Q: The target is an ArnR1-like winged helix-turn-helix domain-containing protein from Methanosarcinaceae.

Target sequence: MMEEIDEIDLFLDSQVKTEKELMQEKCEKTYNAASSQTRRNIMRTVCFLGKRKVELLKETGLDEAALKFHTEILISADFLFQDEKGVYRLTELGLKVLPKL

Starting minibinder sequence: GKKRLKKVFDDLVKLTKKNGSKKDVKNMKALKKEVLGMSKKQISKNHKKIFSKLEKVILSVIKKNGGKAMILLKAFAVLILDLIIAMVDVVNN

Predicted complex (target, then binder):
Amino acid sequence: MMEEIDEIDLFLDSQVKTEKELMQEKCEKTYNAASSQTRRNIMRTVCFLGKRKVELLKETGLDEAALKFHTEILISADFLFQDEKGVYRLTELGLKVLPKL
Amino acid sequence: GKKRLKKVFDDLVKLTKKNGSKKDVKNMKALKKEVLGMSKKQISKNHKKIFSKLEKVILSVIKKNGGKAMILLKAFAVLILDLIIAMVDVVNN
Repeated sequence: MMEEIDEIDLFLDSQVKTEKELMQEKCEKTYNAASSQTRRNIMRTVCFLGKRKVELLKETGLDEAALKFHTEILISADFLFQDEKGVYRLTELGLKVLPKL
Repeated sequence: GKKRLKKVFDDLVKLTKKNGSKKDVKNMKALKKEVLGMSKKQISKNHKKIFSKLEKVILSVIKKNGGKAMILLKAFAVLILDLIIAMVDVVNN
């Protein structure tokens, strides 16, 4: 009886630790992605209509390396994606977050 | 500023009351007080520590609800997202 309870506790601890690690990573990515004025400005520029790379470069004033750096952070945080035509768009999460920025 | 942050913490306390011990509730309320008392600079410097303390309380609640651990984690995840955004809002405004 004690061994069965211990095994159940160990299994639950393993599941909780895995979810905790995913939660920690997601919290840090979300916070870091949203913390930059540049990345907030990119999200506002993309908005609900989407933007091509050329439009983003022009409207943000970023060079290509800076835009790549920031968009990769936004994509990793699941705020942004590129569709099959290369248009940058906000994800459902990004659209939810945008008016709070 | 901190209106949104307070609301999210009130919701975190409420969920903790439904599923956790009195100690868990005390710990969540203590975290609420601590974070609401921080300046925007303190929130920015301490966001990792805030998340760590939050996760410890959530883990304690989850362990008390074994069969519903994943359902409860998902419920807390919604509030965690709101908390992160509320903290960013305070830091940036």

A: All structures and effects here come from a model that predicts and rates the interface, not from measurement.

Q: What does the binder change I84L do?

A: I84, on the binder's fourth helix, lies against target C27, T30 and Y31. Leucine there is predicted to impair binding, so the starting design remains the running best. The mutant cannot be placed reliably on the target. Since the two side chains are equal in size, this spot probably depends on isoleucine's shape, with its branch close to the backbone.

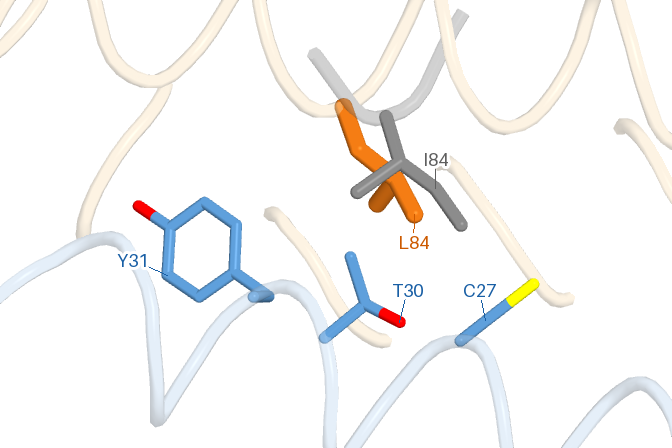
Binder change I84L beside target C27, T30 and Y31, with the old side chain gray, the new one orange and target residues blue. Throughout, dashed lines are the polar contacts of just the one model drawn; only those that persist from model to model count as bonds in the text.

Q: What about R4M, on the binder's first helix?

A: R4 rests against target K100. Methionine leaves predicted binding about the same and is not kept. M4 has no consistent partner on the target. Elsewhere, binder L81 picks up target K96, and binder K63 loses its salt bridge to target D13. The arginine's contact seems to contribute little.

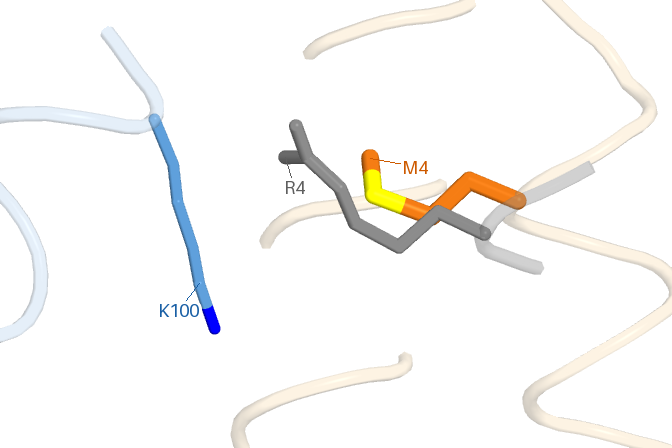
Binder change R4M, shown with target K100.

Q: And I85L, on the fourth helix?

A: Binder I85 touches target V97 and K100. This change is predicted to improve binding greatly, and the mutant becomes the running best. L85 touches the same two residues, while packing is lost between binder R4 and target K100 and between binder L81 and target L93. Those contacts do not explain the gain. Leucine may simply fit this surface better, and it generally favors a helix more than isoleucine does.

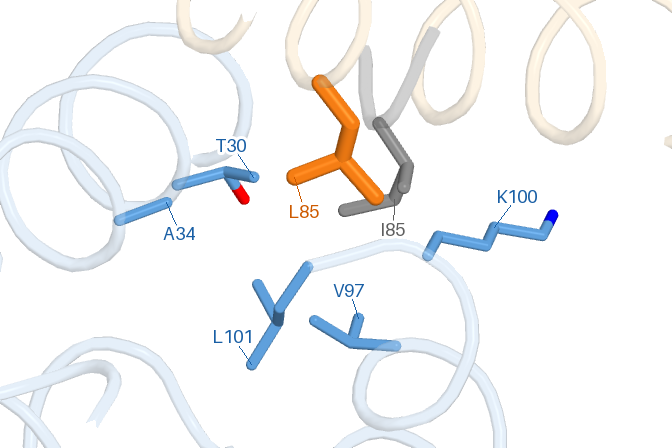
Binder change I85L among target T30, A34, V97, K100 and L101.

Q: With L85 in place, how does H47M fare?

A: In the running best, H47 on the binder's third helix hydrogen-bonds to target E28 and leans on target Y31. Methionine is predicted to impair binding, so histidine stays. M47 reaches both residues but lacks the hydrogen bond, and binder M87 loses touch with Y31. Either loss could account for the result.

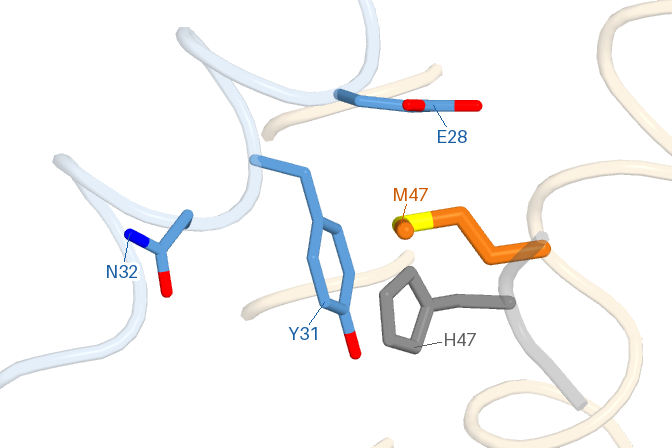
Binder change H47M near target E28, Y31 and N32.

Q: What happens with R4E?

A: Binder R4 now donates a hydrogen bond to the backbone of target K100. Reversing the charge is predicted to impair binding. E4 makes no lasting target contact, and binder E55 parts from target K20. Methionine also gives up the contact, with no clear cost in the starting design, so the negative charge may be the problem, perhaps because binder D82 also sits by K100.

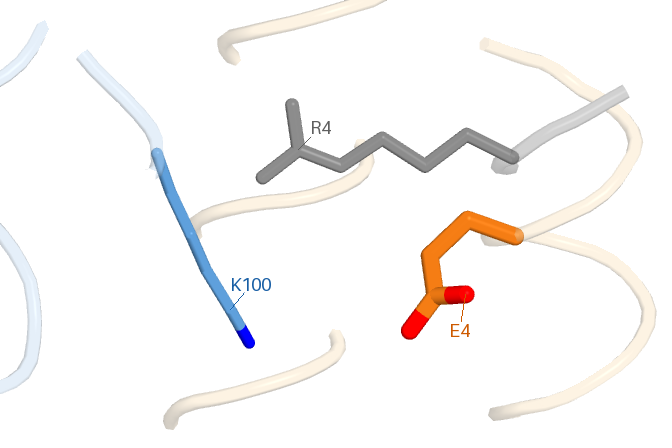
Binder change R4E, shown with target K100.

Q: What does S44G do on the third helix?

A: Binder S44 only grazes target Y31. Predicted binding is essentially unchanged, and the running best keeps serine. Glycine's contact with Y31 is just as faint, and binder E55 loses its contact with target K20. The serine side chain apparently does little at the interface.

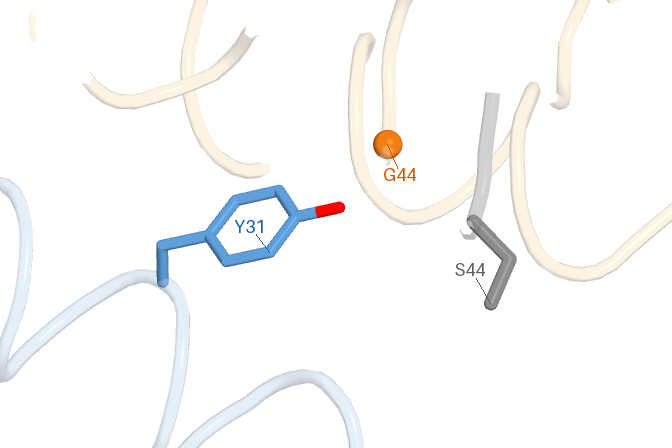
Binder change S44G next to target Y31.

Q: How about V88M, on the fourth helix?

A: Binder V88 sits against target Y31 and A34. Methionine is predicted to impair binding severely, and the change is dropped. No dependable arrangement of the complex emerges, so there are no new contacts to read. A plausible reason is that the helices lie too close here for a longer side chain.

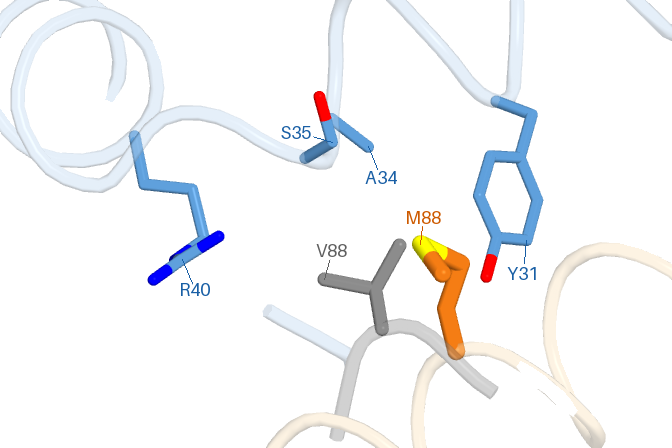
Binder change V88M with target Y31, A34, S35 and R40.

Q: And an aromatic ring at that position, V88F?

A: This replaces the same valine over target Y31 and A34, and it too is predicted to impair binding severely. Again the binder has no reliable placement. Both replacements are hydrophobic and larger than valine, which suggests that space is the limit.

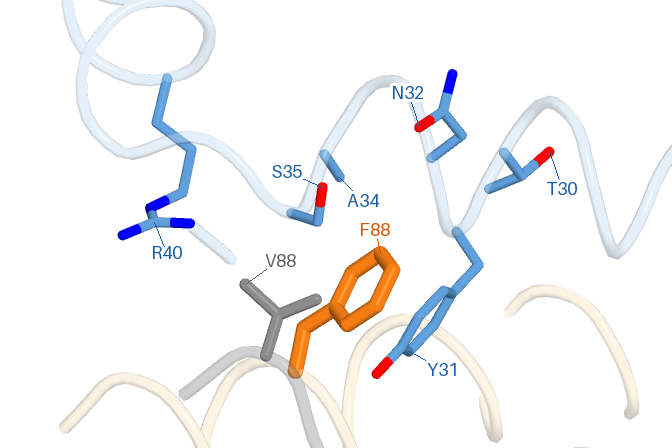
Binder change V88F amid target T30, Y31, N32, A34, S35 and R40.

Q: What comes of S44Y?

A: Binder S44 has only its glancing contact with target Y31. Tyrosine is predicted to impair binding and is not carried forward. Despite its size, Y44 hardly meets Y31, and the hydrogen bond from binder H47 to target E28 disappears. The ring seems to disturb a neighbor while adding nothing of its own.

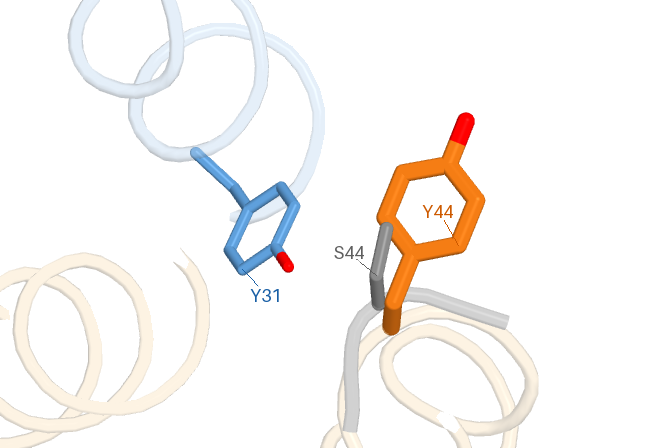
Binder change S44Y next to target Y31.

Q: What about I80Y, on the fourth helix?

A: Binder I80 contacts target M23. The prediction is that tyrosine greatly impairs binding, so isoleucine stays. Y80 reaches target C27 as well as M23, and binder R4, M70 and L73 gain contacts. However, binder F51 comes away from target C27 and E28, and binder E55 from target K20. The bulky ring probably displaces F51, trading valuable packing for less useful contacts.

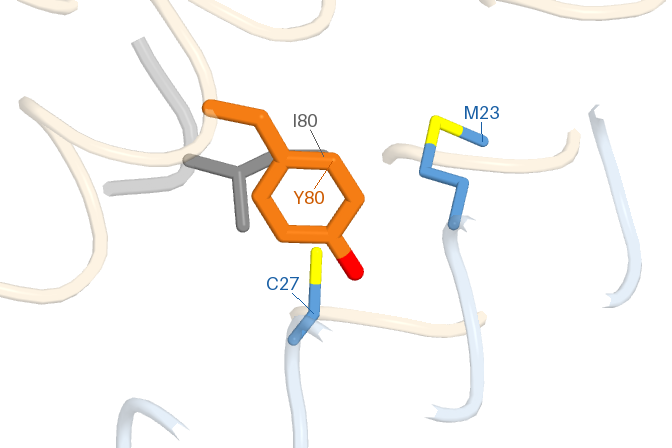
Binder change I80Y beside target M23 and C27.

Q: What if F51 itself changes, as in F51G?

A: From the binder's third helix, F51 covers target C27, E28 and Y31. Removing its side chain is predicted to impair binding sharply. The model cannot settle on a bound position for this mutant. Glycine likely leaves a gap in the hydrophobic interface, and its flexibility may also loosen the helix.

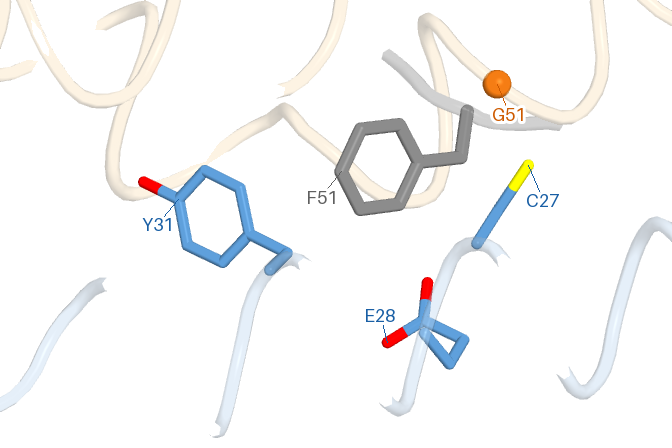
Binder change F51G with target C27, E28 and Y31.

Q: How does M87D compare with the running best?

A: M87, on the binder's fourth helix, lies against the ring of target Y31. Aspartate is predicted to impair binding greatly, and no trustworthy complex results. A short, charged side chain is probably a poor substitute here, since burying it means stripping away its water.

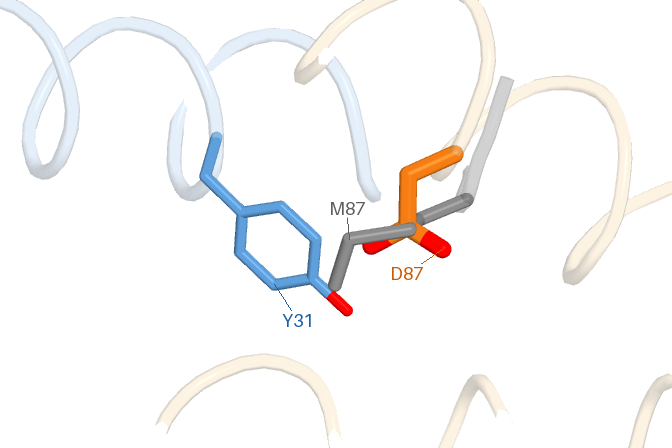
Binder change M87D beside target Y31.

Q: And I84R?

A: Binder I84 still nestles among target C27, T30 and Y31. Arginine is predicted to impair binding heavily, leaving I85L as the only change carried so far. The mutant's position on the target is uncertain. A site that seems sensitive even to leucine's shape is unlikely to accommodate a long side chain with a charge.

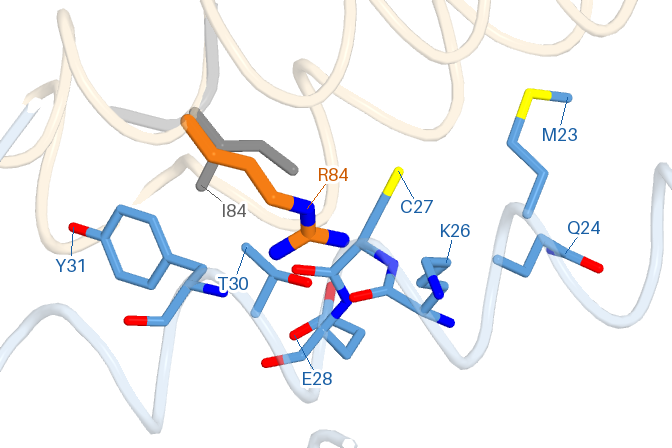
Binder change I84R, overlaid on the running best's pose, with target M23, Q24, K26, C27, E28, T30 and Y31.

Q: What does S44H do?

A: The binder's serine, as before, just brushes target Y31. Histidine is predicted to improve binding and joins L85 in the running best. H44 forms a hydrogen bond to Y31, although binder H47 loses its bond to target E28. Serine, glycine and tyrosine all scarcely engage Y31, so histidine's reach and polar ring probably supply a bond that outweighs the loss.

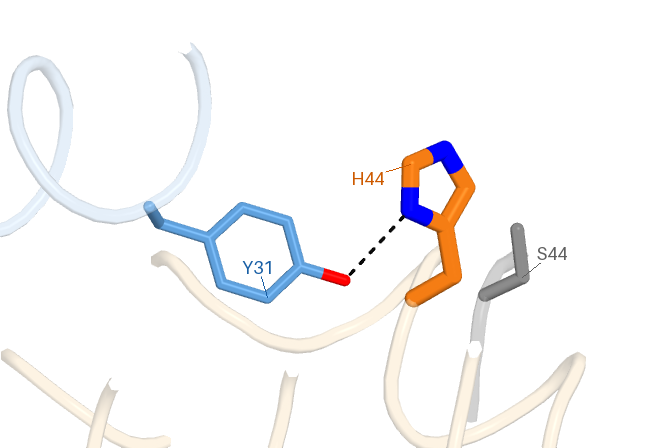
Binder change S44H next to target Y31.

Q: On that background, what about I84M?

A: Binder I84 meets target C27, T30 and Y31. Methionine is predicted to impair binding greatly and is set aside. M84 retains only C27, and the binder shifts. Its F51 leaves target E28 and Y31 for Q24, while its E55 loses target M23 and gains a hydrogen bond to Q24. Together with leucine and arginine, this suggests that isoleucine's particular shape keeps the helices aligned.

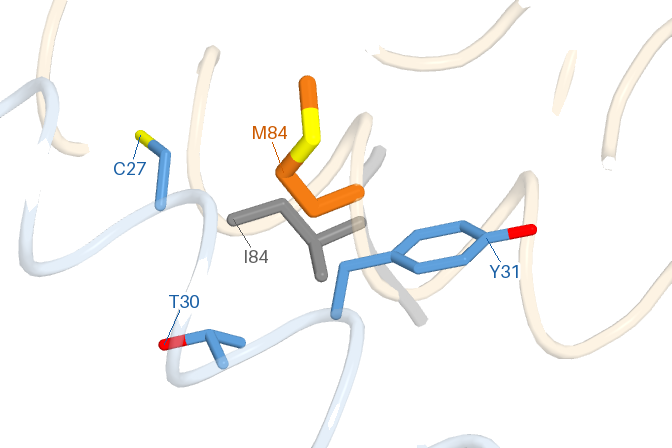
Binder change I84M beside target C27, T30 and Y31.

Q: How does E55L fare, on the third helix?

A: Binder E55 lies against target M23 and Q24 and hydrogen-bonds to the Q24 backbone. Leucine is predicted to improve binding greatly, and it enters the running best. L55 contacts target K20, M23 and Q24. Binder S52 also gains hydrogen bonds to K20 and, through its own backbone, to Q24. Leucine likely suits M23 and the hydrocarbon parts of its neighbors better than a partly buried charge does.

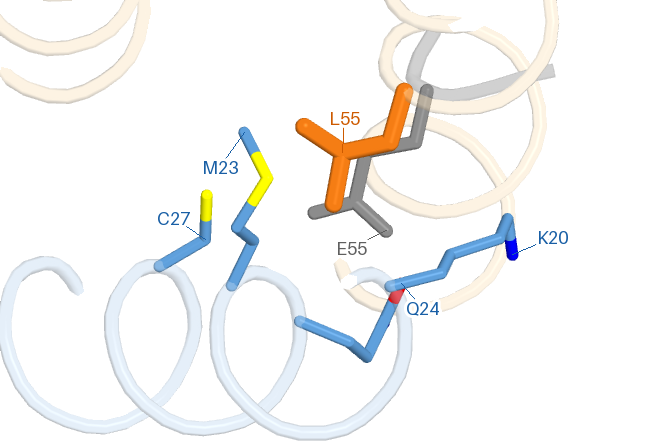
Binder change E55L among target K20, M23, Q24 and C27.

Q: And L73D, on the fourth helix?

A: Binder L73 makes only marginal contact with target M23. Aspartate has no appreciable effect on predicted binding and is not adopted. D73 finds no stable target partner, while binder L59 gains contact with M23. The position probably lies at the rim, where a charge can stay in water.

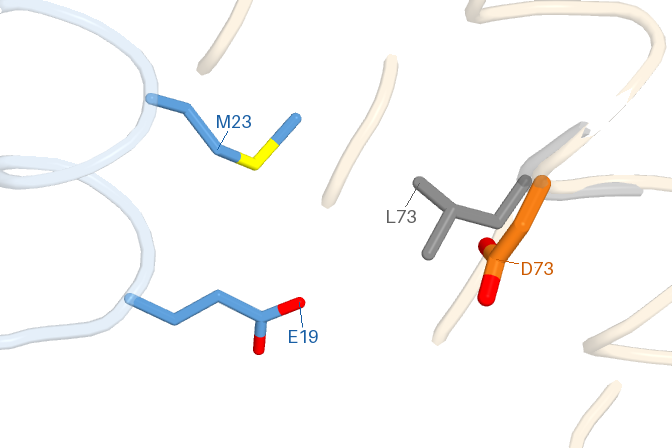
Binder change L73D near target E19 and M23.

Q: Which design ranks best overall?

A: The mutant carrying S44H, E55L and I85L does. Together these changes are predicted to improve binding greatly over the start, and the interface is modelled with confidence.

Final minibinder sequence: GKKRLKKVFDDLVKLTKKNGSKKDVKNMKALKKEVLGMSKKQIHKNHKKIFSKLLKVILSVIKKNGGKAMILLKAFAVLILDLILAMVDVVNN

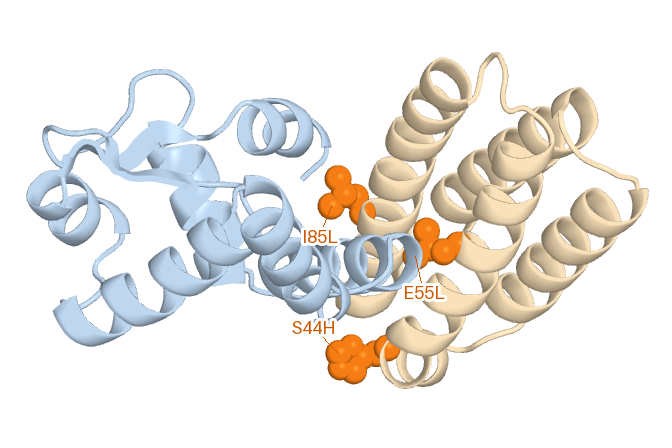
The whole final complex, with the target pale blue, the binder pale orange and the side chains changed by S44H, E55L and I85L as orange spheres.

Q: What does this target want from a binder?

A: The predictions favor closely fitted hydrophobic side chains on the binder's third and fourth helices, laid along the target's helical surface from K20 to A34. At the center, binder F51, I84, M87 and V88 surround target Y31. The preferred set is an aromatic ring at 51, isoleucine at 84, a nonpolar chain at 87 and a small branched one at 88. On either side, leucine is favored at binder 55, facing target K20, M23 and Q24, and at binder 85, facing target V97 and K100.

Polar contacts border this core in the model. Binder H44 bonds to target Y31, binder S52 to target K20 and Q24, and binder R4 and D82 to target K100. Histidine is also preferred over methionine at binder 47.

The predictions argue against extra bulk at binder 80 or 88, tyrosine at 44, loss of the ring at 51, a charge at 55, 84 or 87, and an acid at 4, whereas position 73 tolerates one. Even similar side chains should not be treated as interchangeable: replacing isoleucine with leucine is predicted to impair binding at 84 and to improve it greatly at 85.